# Substitutions in a minibinder against a TipAS domain protein

The target was a bacterial TipAS antibiotic-recognition domain-containing protein: MHKLSKEYLAECVQALDIEQTDSLSSTDNWAHVNKTLVHQDWDILYKKLAEYVDETAVNNESVQALMKEHFEIACRFYIPSKKAYIGMAIFYNQNEDMKKFHNSYHPAMVEYLGDAIVYYADNNL

The starting design was a 64-residue minibinder: MLTEKERKRLQERLDALVRLIFMLIFEAGEVAYGSNSPEGEKKEDKALEEAIAEAERVRAKLKQ

Predicted structure:
Amino acid sequence: MHKLSKEYLAECVQALDIEQTDSLSSTDNWAHVNKTLVHQDWDILYKKLAEYVDETAVNNESVQALMKEHFEIACRFYIPSKKAYIGMAIFYNQNEDMKKFHNSYHPAMVEYLGDAIVYYADNNL
Amino acid sequence: MLTEKERKRLQERLDALVRLIFMLIFEAGEVAYGSNSPEGEKKEDKALEEAIAEAERVRAKLKQ
Repeated sequence: MHKLSKEYLAECVQALDIEQTDSLSSTDNWAHVNKTLVHQDWDILYKKLAEYVDETAVNNESVQALMKEHFEIACRFYIPSKKAYIGMAIFYNQNEDMKKFHNSYHPAMVEYLGDAIVYYADNNL
Repeated sequence: MLTEKERKRLQERLDALVRLIFMLIFEAGEVAYGSNSPEGEKKEDKALEEAIAEAERVRAKLKQ
């Protein structure tokens, strides 16, 4: 994620903001999303992902299979564009509460997840 | 009628609110509001309801 230009990162944040705002307004404030199920599914995913953080590159096929699941959970809200999905990684890394949340699974989780999101987006979106 | 400066400010506020709503649904609220207890869960639910209501008010202003 640190290899991306500041201009491209800004485009990703903008894409996230536009897409989330449009989705929220068009779906009656994400009324279709099962909050409890999303939390449970991401908790299971992050516990699995935590096992890879210390020794496994983000391009590993098992890690990327977990990233497909991560993307599919995000798709329950709306289908993010490539830039918007990368924008989520930026948001997680810049928001203190999201950093703290993700890093409760592993101290380097939010950075690892961000890099894994960028790789997944570049190769699949 | 909104000026360009006012419209930009409202849009930035809306973007921040939408990210907050996403965060609260994602359960980062346990970290932010201590929702590992019934009291914390109730506080998180109230924060989510308030954020949604404020986002609706801001969206309404932006449509004018």

All structures and outcomes here were computed, not measured by experiment.

The target's site was mostly helical, with an aromatic and hydrophobic region (W30, W42, F77, M88, F91, Y92, M98, F101) and polar residues including D17, T21, N29, K35, H39 and D97. The binder's first helix supplied most of the packing, while its third reached target S25, N29 and K35. Each variant was made from the best design so far and compared with it.

## E27L and R59Y

Binder E27, in a loop, had a backbone hydrogen bond with target H39. Binder R59, in helix 3, touched target S25 and hydrogen-bonded to N29. In the E27L/R59Y variant, the predicted interaction was greatly weakened. No reliable bound arrangement emerged, so neither substitution could be singled out.

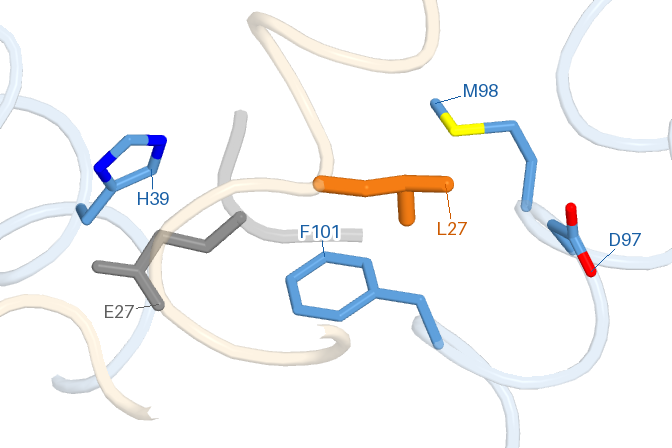
E27L, with the old side chain gray, the new one orange, and target H39, D97, M98 and F101 blue. Here and below, any dashes link polar atoms that lie close in one sampled model; the text goes by what most predictions agree on, which may be fewer bonds.

## V18S and I52T

Binder V18, in helix 1, lay against target Q20, T21 and L24, and I52, in helix 3, against target N29. With V18S and I52T, the binder was predicted to bind more strongly, and both were carried forward. T52 kept the old contact, while S18 gained a hydrogen bond to target T21, a plausible contributor.

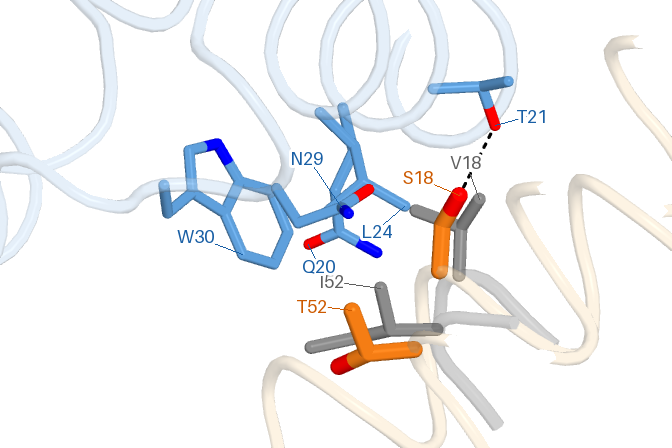
V18S and I52T near target Q20, T21, L24 and N29.

## E27Y and E56L

Binder E27 now touched target F101, while E56, in helix 3, hydrogen-bonded to target N29 near the like-charged D28. Given E27Y and E56L, the binder was expected to bind far worse. It could not be placed confidently, and any relief of charge repulsion was apparently insufficient.

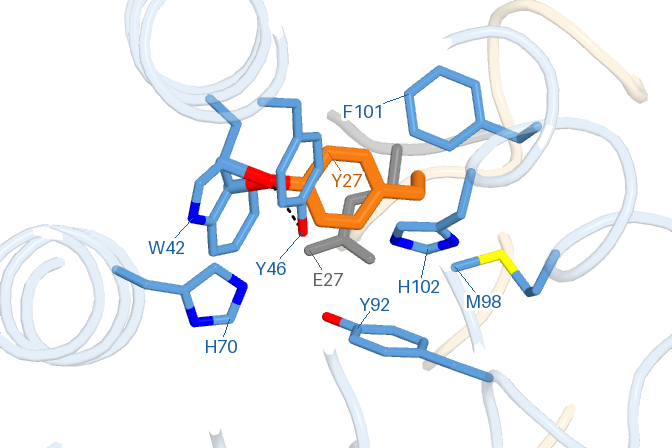
E27Y near target W42, Y92, M98 and F101.

## E27H and R59L

These substitutions replaced binder E27, beside target F101, and R59, beside target S25 and N29. The variant was predicted to associate less readily. It adopted a different pose, with H27 among target W42, F77, M88, Y92 and M98, hydrogen-bonding to Y92. L59 made no lasting contact, so the new packing may not have repaid what was lost.

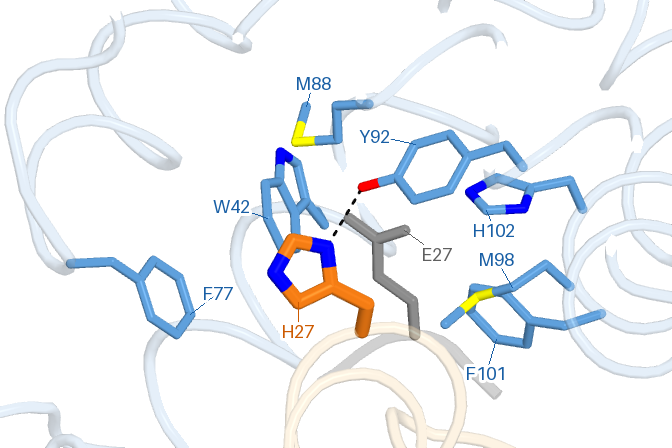
E27H among target W42, F77, M88, Y92 and M98.

## S18V

This reversion removed the binder hydroxyl that hydrogen-bonded to target T21. Binding was expected to decrease sharply, and no dependable pose remained. As a single substitution, it showed that serine mattered in this T52-containing design, probably through that hydrogen bond.

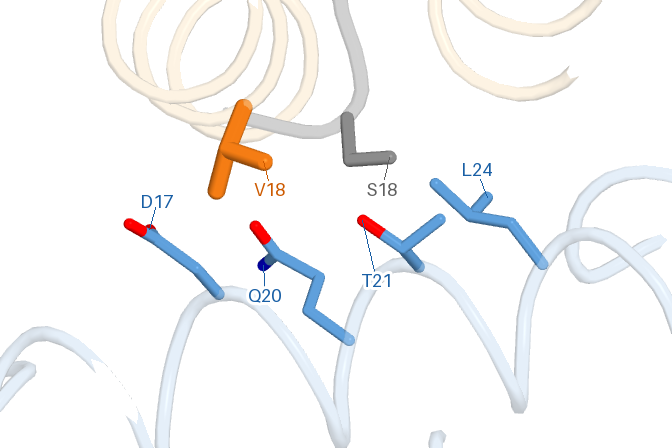
S18V near target D17, Q20, T21 and L24.

## S18Y and R59Y

Tyrosines replaced binder S18 and R59, the hydrogen-bond partners of target T21 and N29. The result was a much weaker predicted binder, with no convincing placement. A ring may have crowded position 18, although losing the arginine could also have been responsible.

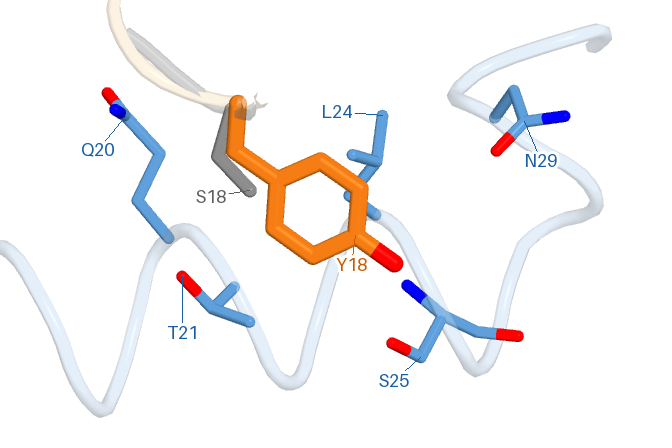
S18Y laid onto the earlier pose, near target Q20, T21 and L24.

## Q11T and I21L

In helix 1, binder Q11 only grazed target T21, while I21 rested on target L24 and W30. In the Q11T/I21L variant, the modelled interaction was greatly weakened, leaving the pose uncertain. Leucine branches differently from isoleucine and may have fitted poorly, but its effect was not isolated.

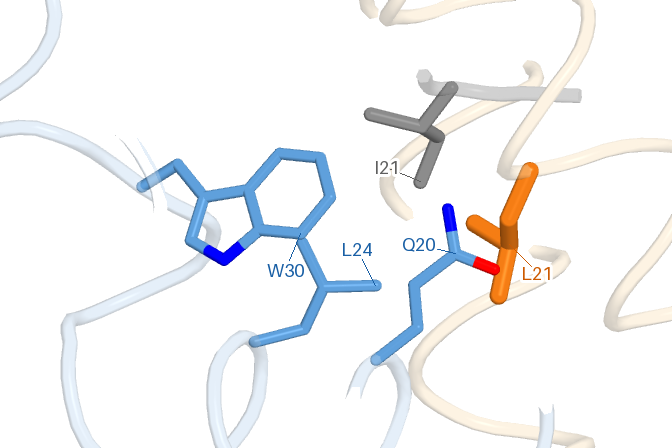
I21L near target Q20, L24 and W30.

## Q11A and S18L

Binder Q11 and S18 both met target T21, the first marginally and the second through a hydrogen bond. With Q11A and S18L, the binder was predicted to bind much less strongly. No reliable complex emerged. Like valine, leucine added bulk without a hydroxyl, a possible cause.

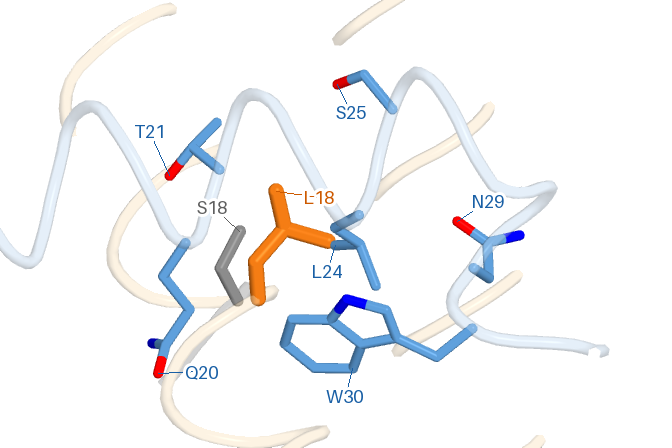
S18L laid onto the earlier pose, near target Q20, T21 and L24.

## F22T and E30Y

Binder F22, in helix 1, nestled among target Q20, W30, F77, Y92 and M98, and E30, in helix 2, hydrogen-bonded to target H39. Given F22T and E30Y, the binder was expected to bind far worse. Its placement was unresolved. Threonine probably could not fill the ring's space, though E30Y may also have hurt.

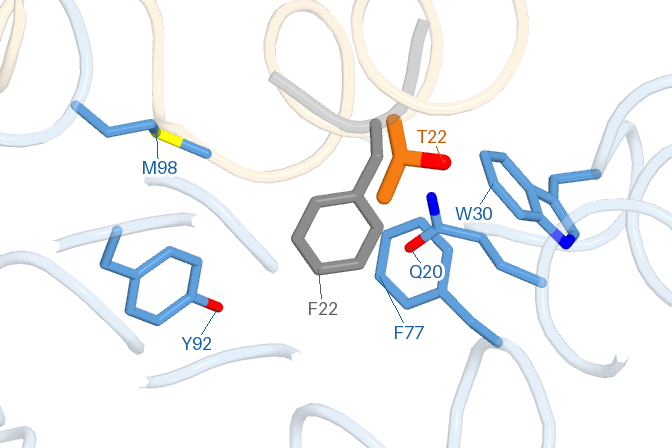
F22T laid onto the earlier pose, near target W30, F77 and Y92.

## D15Y

Binder D15, in helix 1, hydrogen-bonded to target T21 but sat against the negatively charged D17. With D15Y, binding was expected to increase greatly, and the substitution was kept. Y15 lay across target D17, I18 and T21, while binder S18 gained packing and a backbone hydrogen bond with target Q20. Trading repulsion for broader packing likely explained the gain.

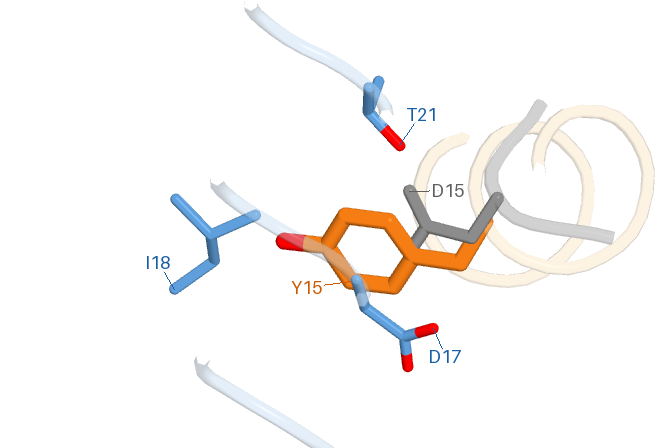
D15Y beside target D17, I18 and T21.

## F26P and R59I

Binder F26, at the end of helix 1, contacted target W42, Y92 and M98, while R59 still met target S25 and N29. The F26P/R59I variant was a much weaker predicted binder and lacked a trustworthy pose. Proline may have distorted the helix, and isoleucine could not supply arginine's hydrogen bond.

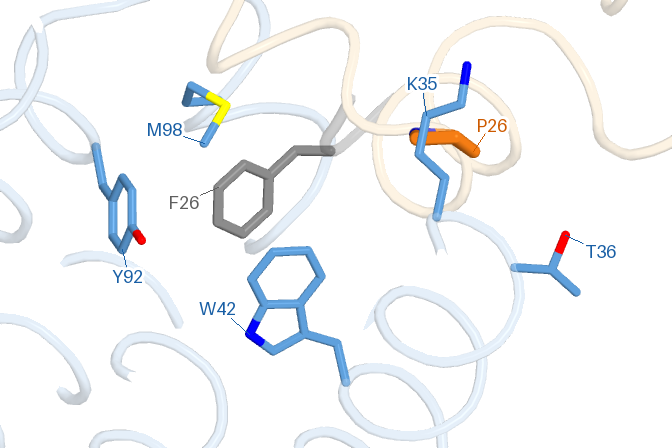
F26P laid onto the earlier pose, near target W42, Y92 and M98.

## F26A, E27G, A28G and A32K

Binder F26 touched target W42, Y92 and M98, and E27 now lay near the like-charged target D97. Binder A28 and A32, in helix 2, had no consistent contacts. With F26A, E27G, A28G and A32K, the predicted interaction was strengthened, and all four were carried forward.

A26 still touched target W42, the glycines only brushed the surface, and K32 formed a salt bridge with target D97. Binder S18 lost its contacts with target Q20. Better charge pairing around D97 was a plausible reason for the gain, but no substitution was isolated.

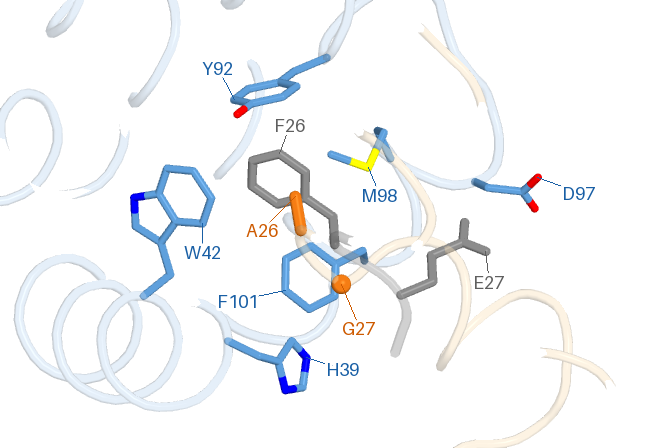
F26A and E27G near target H39, W42, D97 and F101.

## V31M

Binder V31, in helix 2, leaned on target K100 and F101. With V31M, the binder was predicted to bind about as strongly, so valine stayed. Methionine touched the same residues, suggesting that extra length offered little.

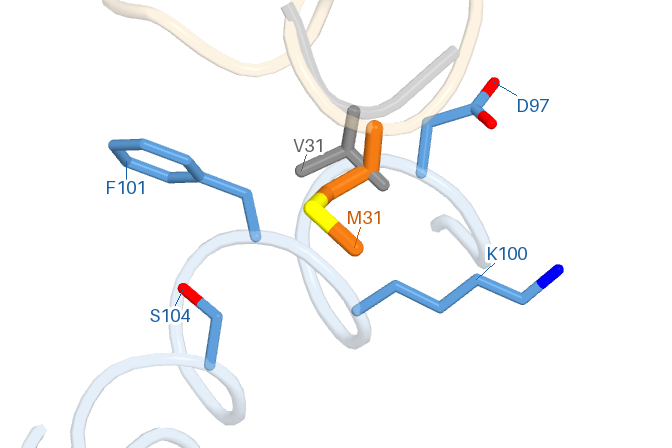
V31M near target K100 and F101.

## S18Q and I21F

Binder S18 hydrogen-bonded to target T21, and I21 contacted target L24 and W30. Given S18Q and I21F, the binder was expected to bind far worse.

Q18 kept the hydrogen bond and added target L24, F21 added target N29, and binder F22 reached target F91. However, binder L14 lost target T21, and Y15 lost target I18 and T21. The larger side chains may have levered that part of the helix away.

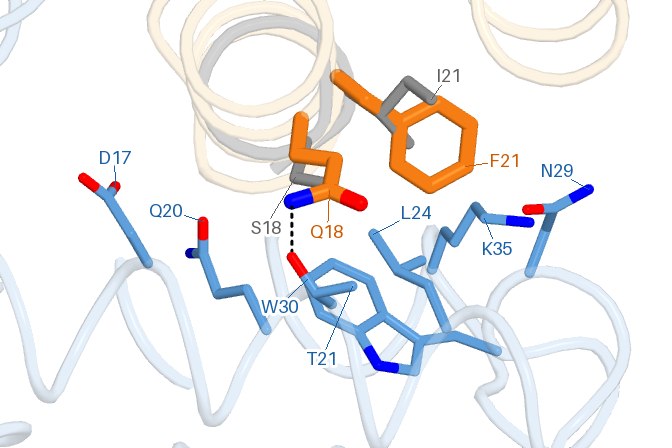
S18Q and I21F near target T21, L24, N29 and W30.

## Y15F

This substitution removed the hydroxyl from binder Y15, which covered target D17, I18 and T21. The variant was predicted to associate about as readily, and tyrosine was retained. F15 made the same contacts, implying that the ring mattered more than the hydroxyl.

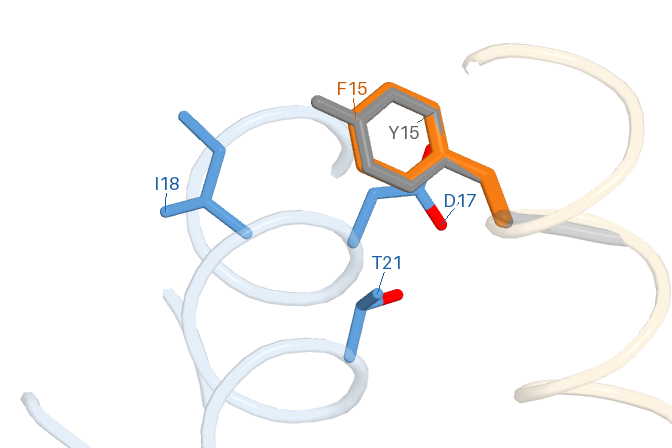
Y15F beside target D17, I18 and T21.

## A26L

Binder A26 touched target W42. With A26L, binding was expected to stay roughly level, and alanine remained. L26 added target M98 and binder S18 regained target Q20, but binder F22 exchanged target W42 and F77 for F91. These gains and losses may have cancelled.

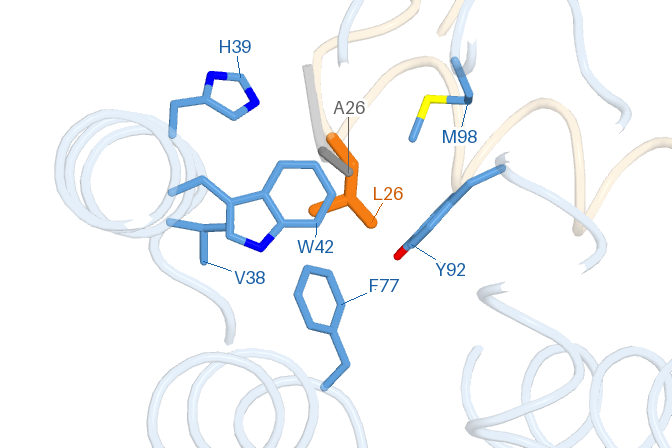
A26L near target W42, F77 and M98.

## Y15S, I21Y, M23A and R59V

In helix 1, binder Y15 met target D17, I18 and T21, I21 met target L24 and W30, and M23 met target D97 and M98. Binder R59 met target S25 and N29. With Y15S, I21Y, M23A and R59V, the design was a much weaker predicted binder. It had no settled pose, perhaps because several contact patches were disturbed together.

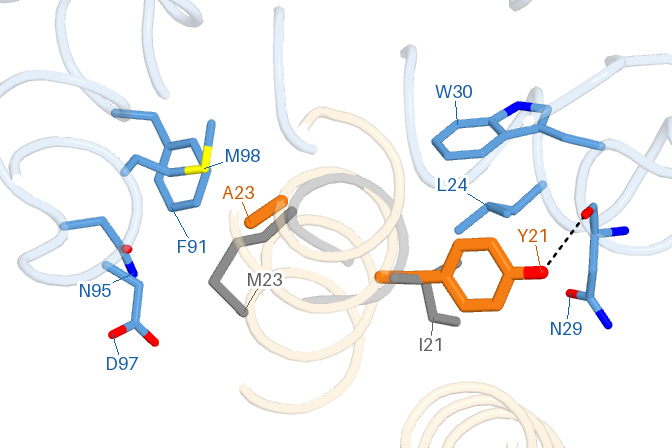
I21Y and M23A near target L24, W30, D97 and M98.

## L20F and T52I

Binder L20, in helix 1, had no persistent target contact, while T52 touched target N29. In the L20F/T52I variant, the predicted interaction was strengthened, and both substitutions were kept. Neither position changed partners, although binder S18 regained target Q20 and M23 lost target D97. These contacts did not clearly explain the gain.

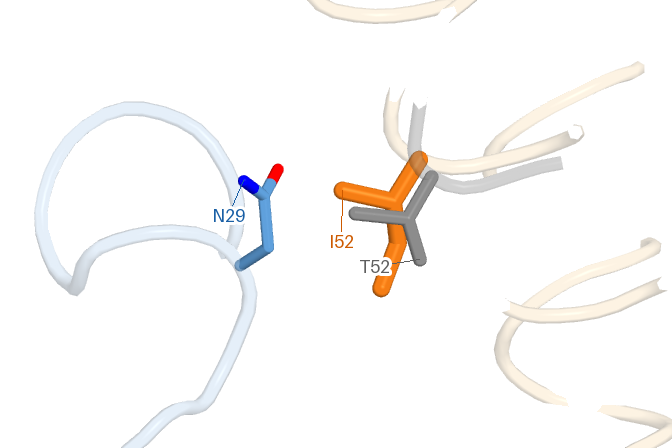
T52I beside target N29.

## The final design

The best design overall carried D15Y, V18S, L20F, F26A, E27G, A28G and A32K, and was predicted to bind far better than the start, with a confidently modelled interface.

Its sequence was: MLTEKERKRLQERLYALSRFIFMLIAGGGEVKYGSNSPEGEKKEDKALEEAIAEAERVRAKLKQ

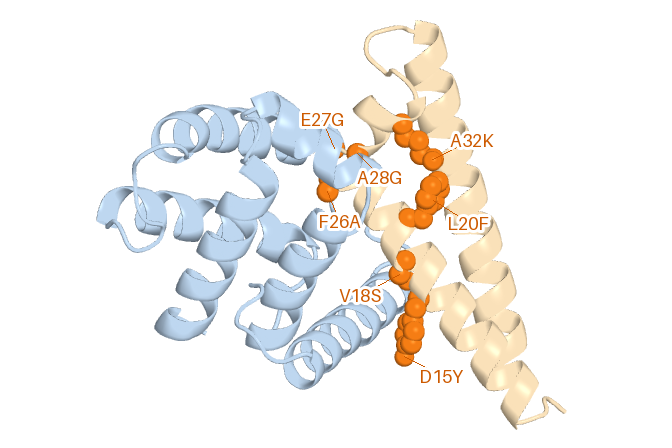
The final complex, with the target pale blue, the binder pale orange, and side chains differing from the start as orange spheres.

## What this target wants from a binder

The predictions favored an aromatic ring at binder position 15, beside target D17 and I18, and a small hydrogen-bonding serine at 18, facing target T21. Binder I21, F22, M23 and I25 formed the hydrophobic centre, with F22 among the target's aromatic residues. Position 26 accepted alanine or leucine, and position 31 valine or methionine.

Around that centre, the favored design paired opposite charges: binder R19 with target D17, K32 with target D97, and E44 and D45 with target K35. Binder E30 hydrogen-bonded to target H39, and E56 and R59 to target N29. None of these pairings was tested alone.

The predictions argued against aspartate at binder position 15 and side chains larger than serine at 18. They also disfavored variants with proline at 26, with leucine, tyrosine or histidine at 27, or with I21, F22 or R59 replaced, although those substitutions always came with others and their individual costs remained uncertain.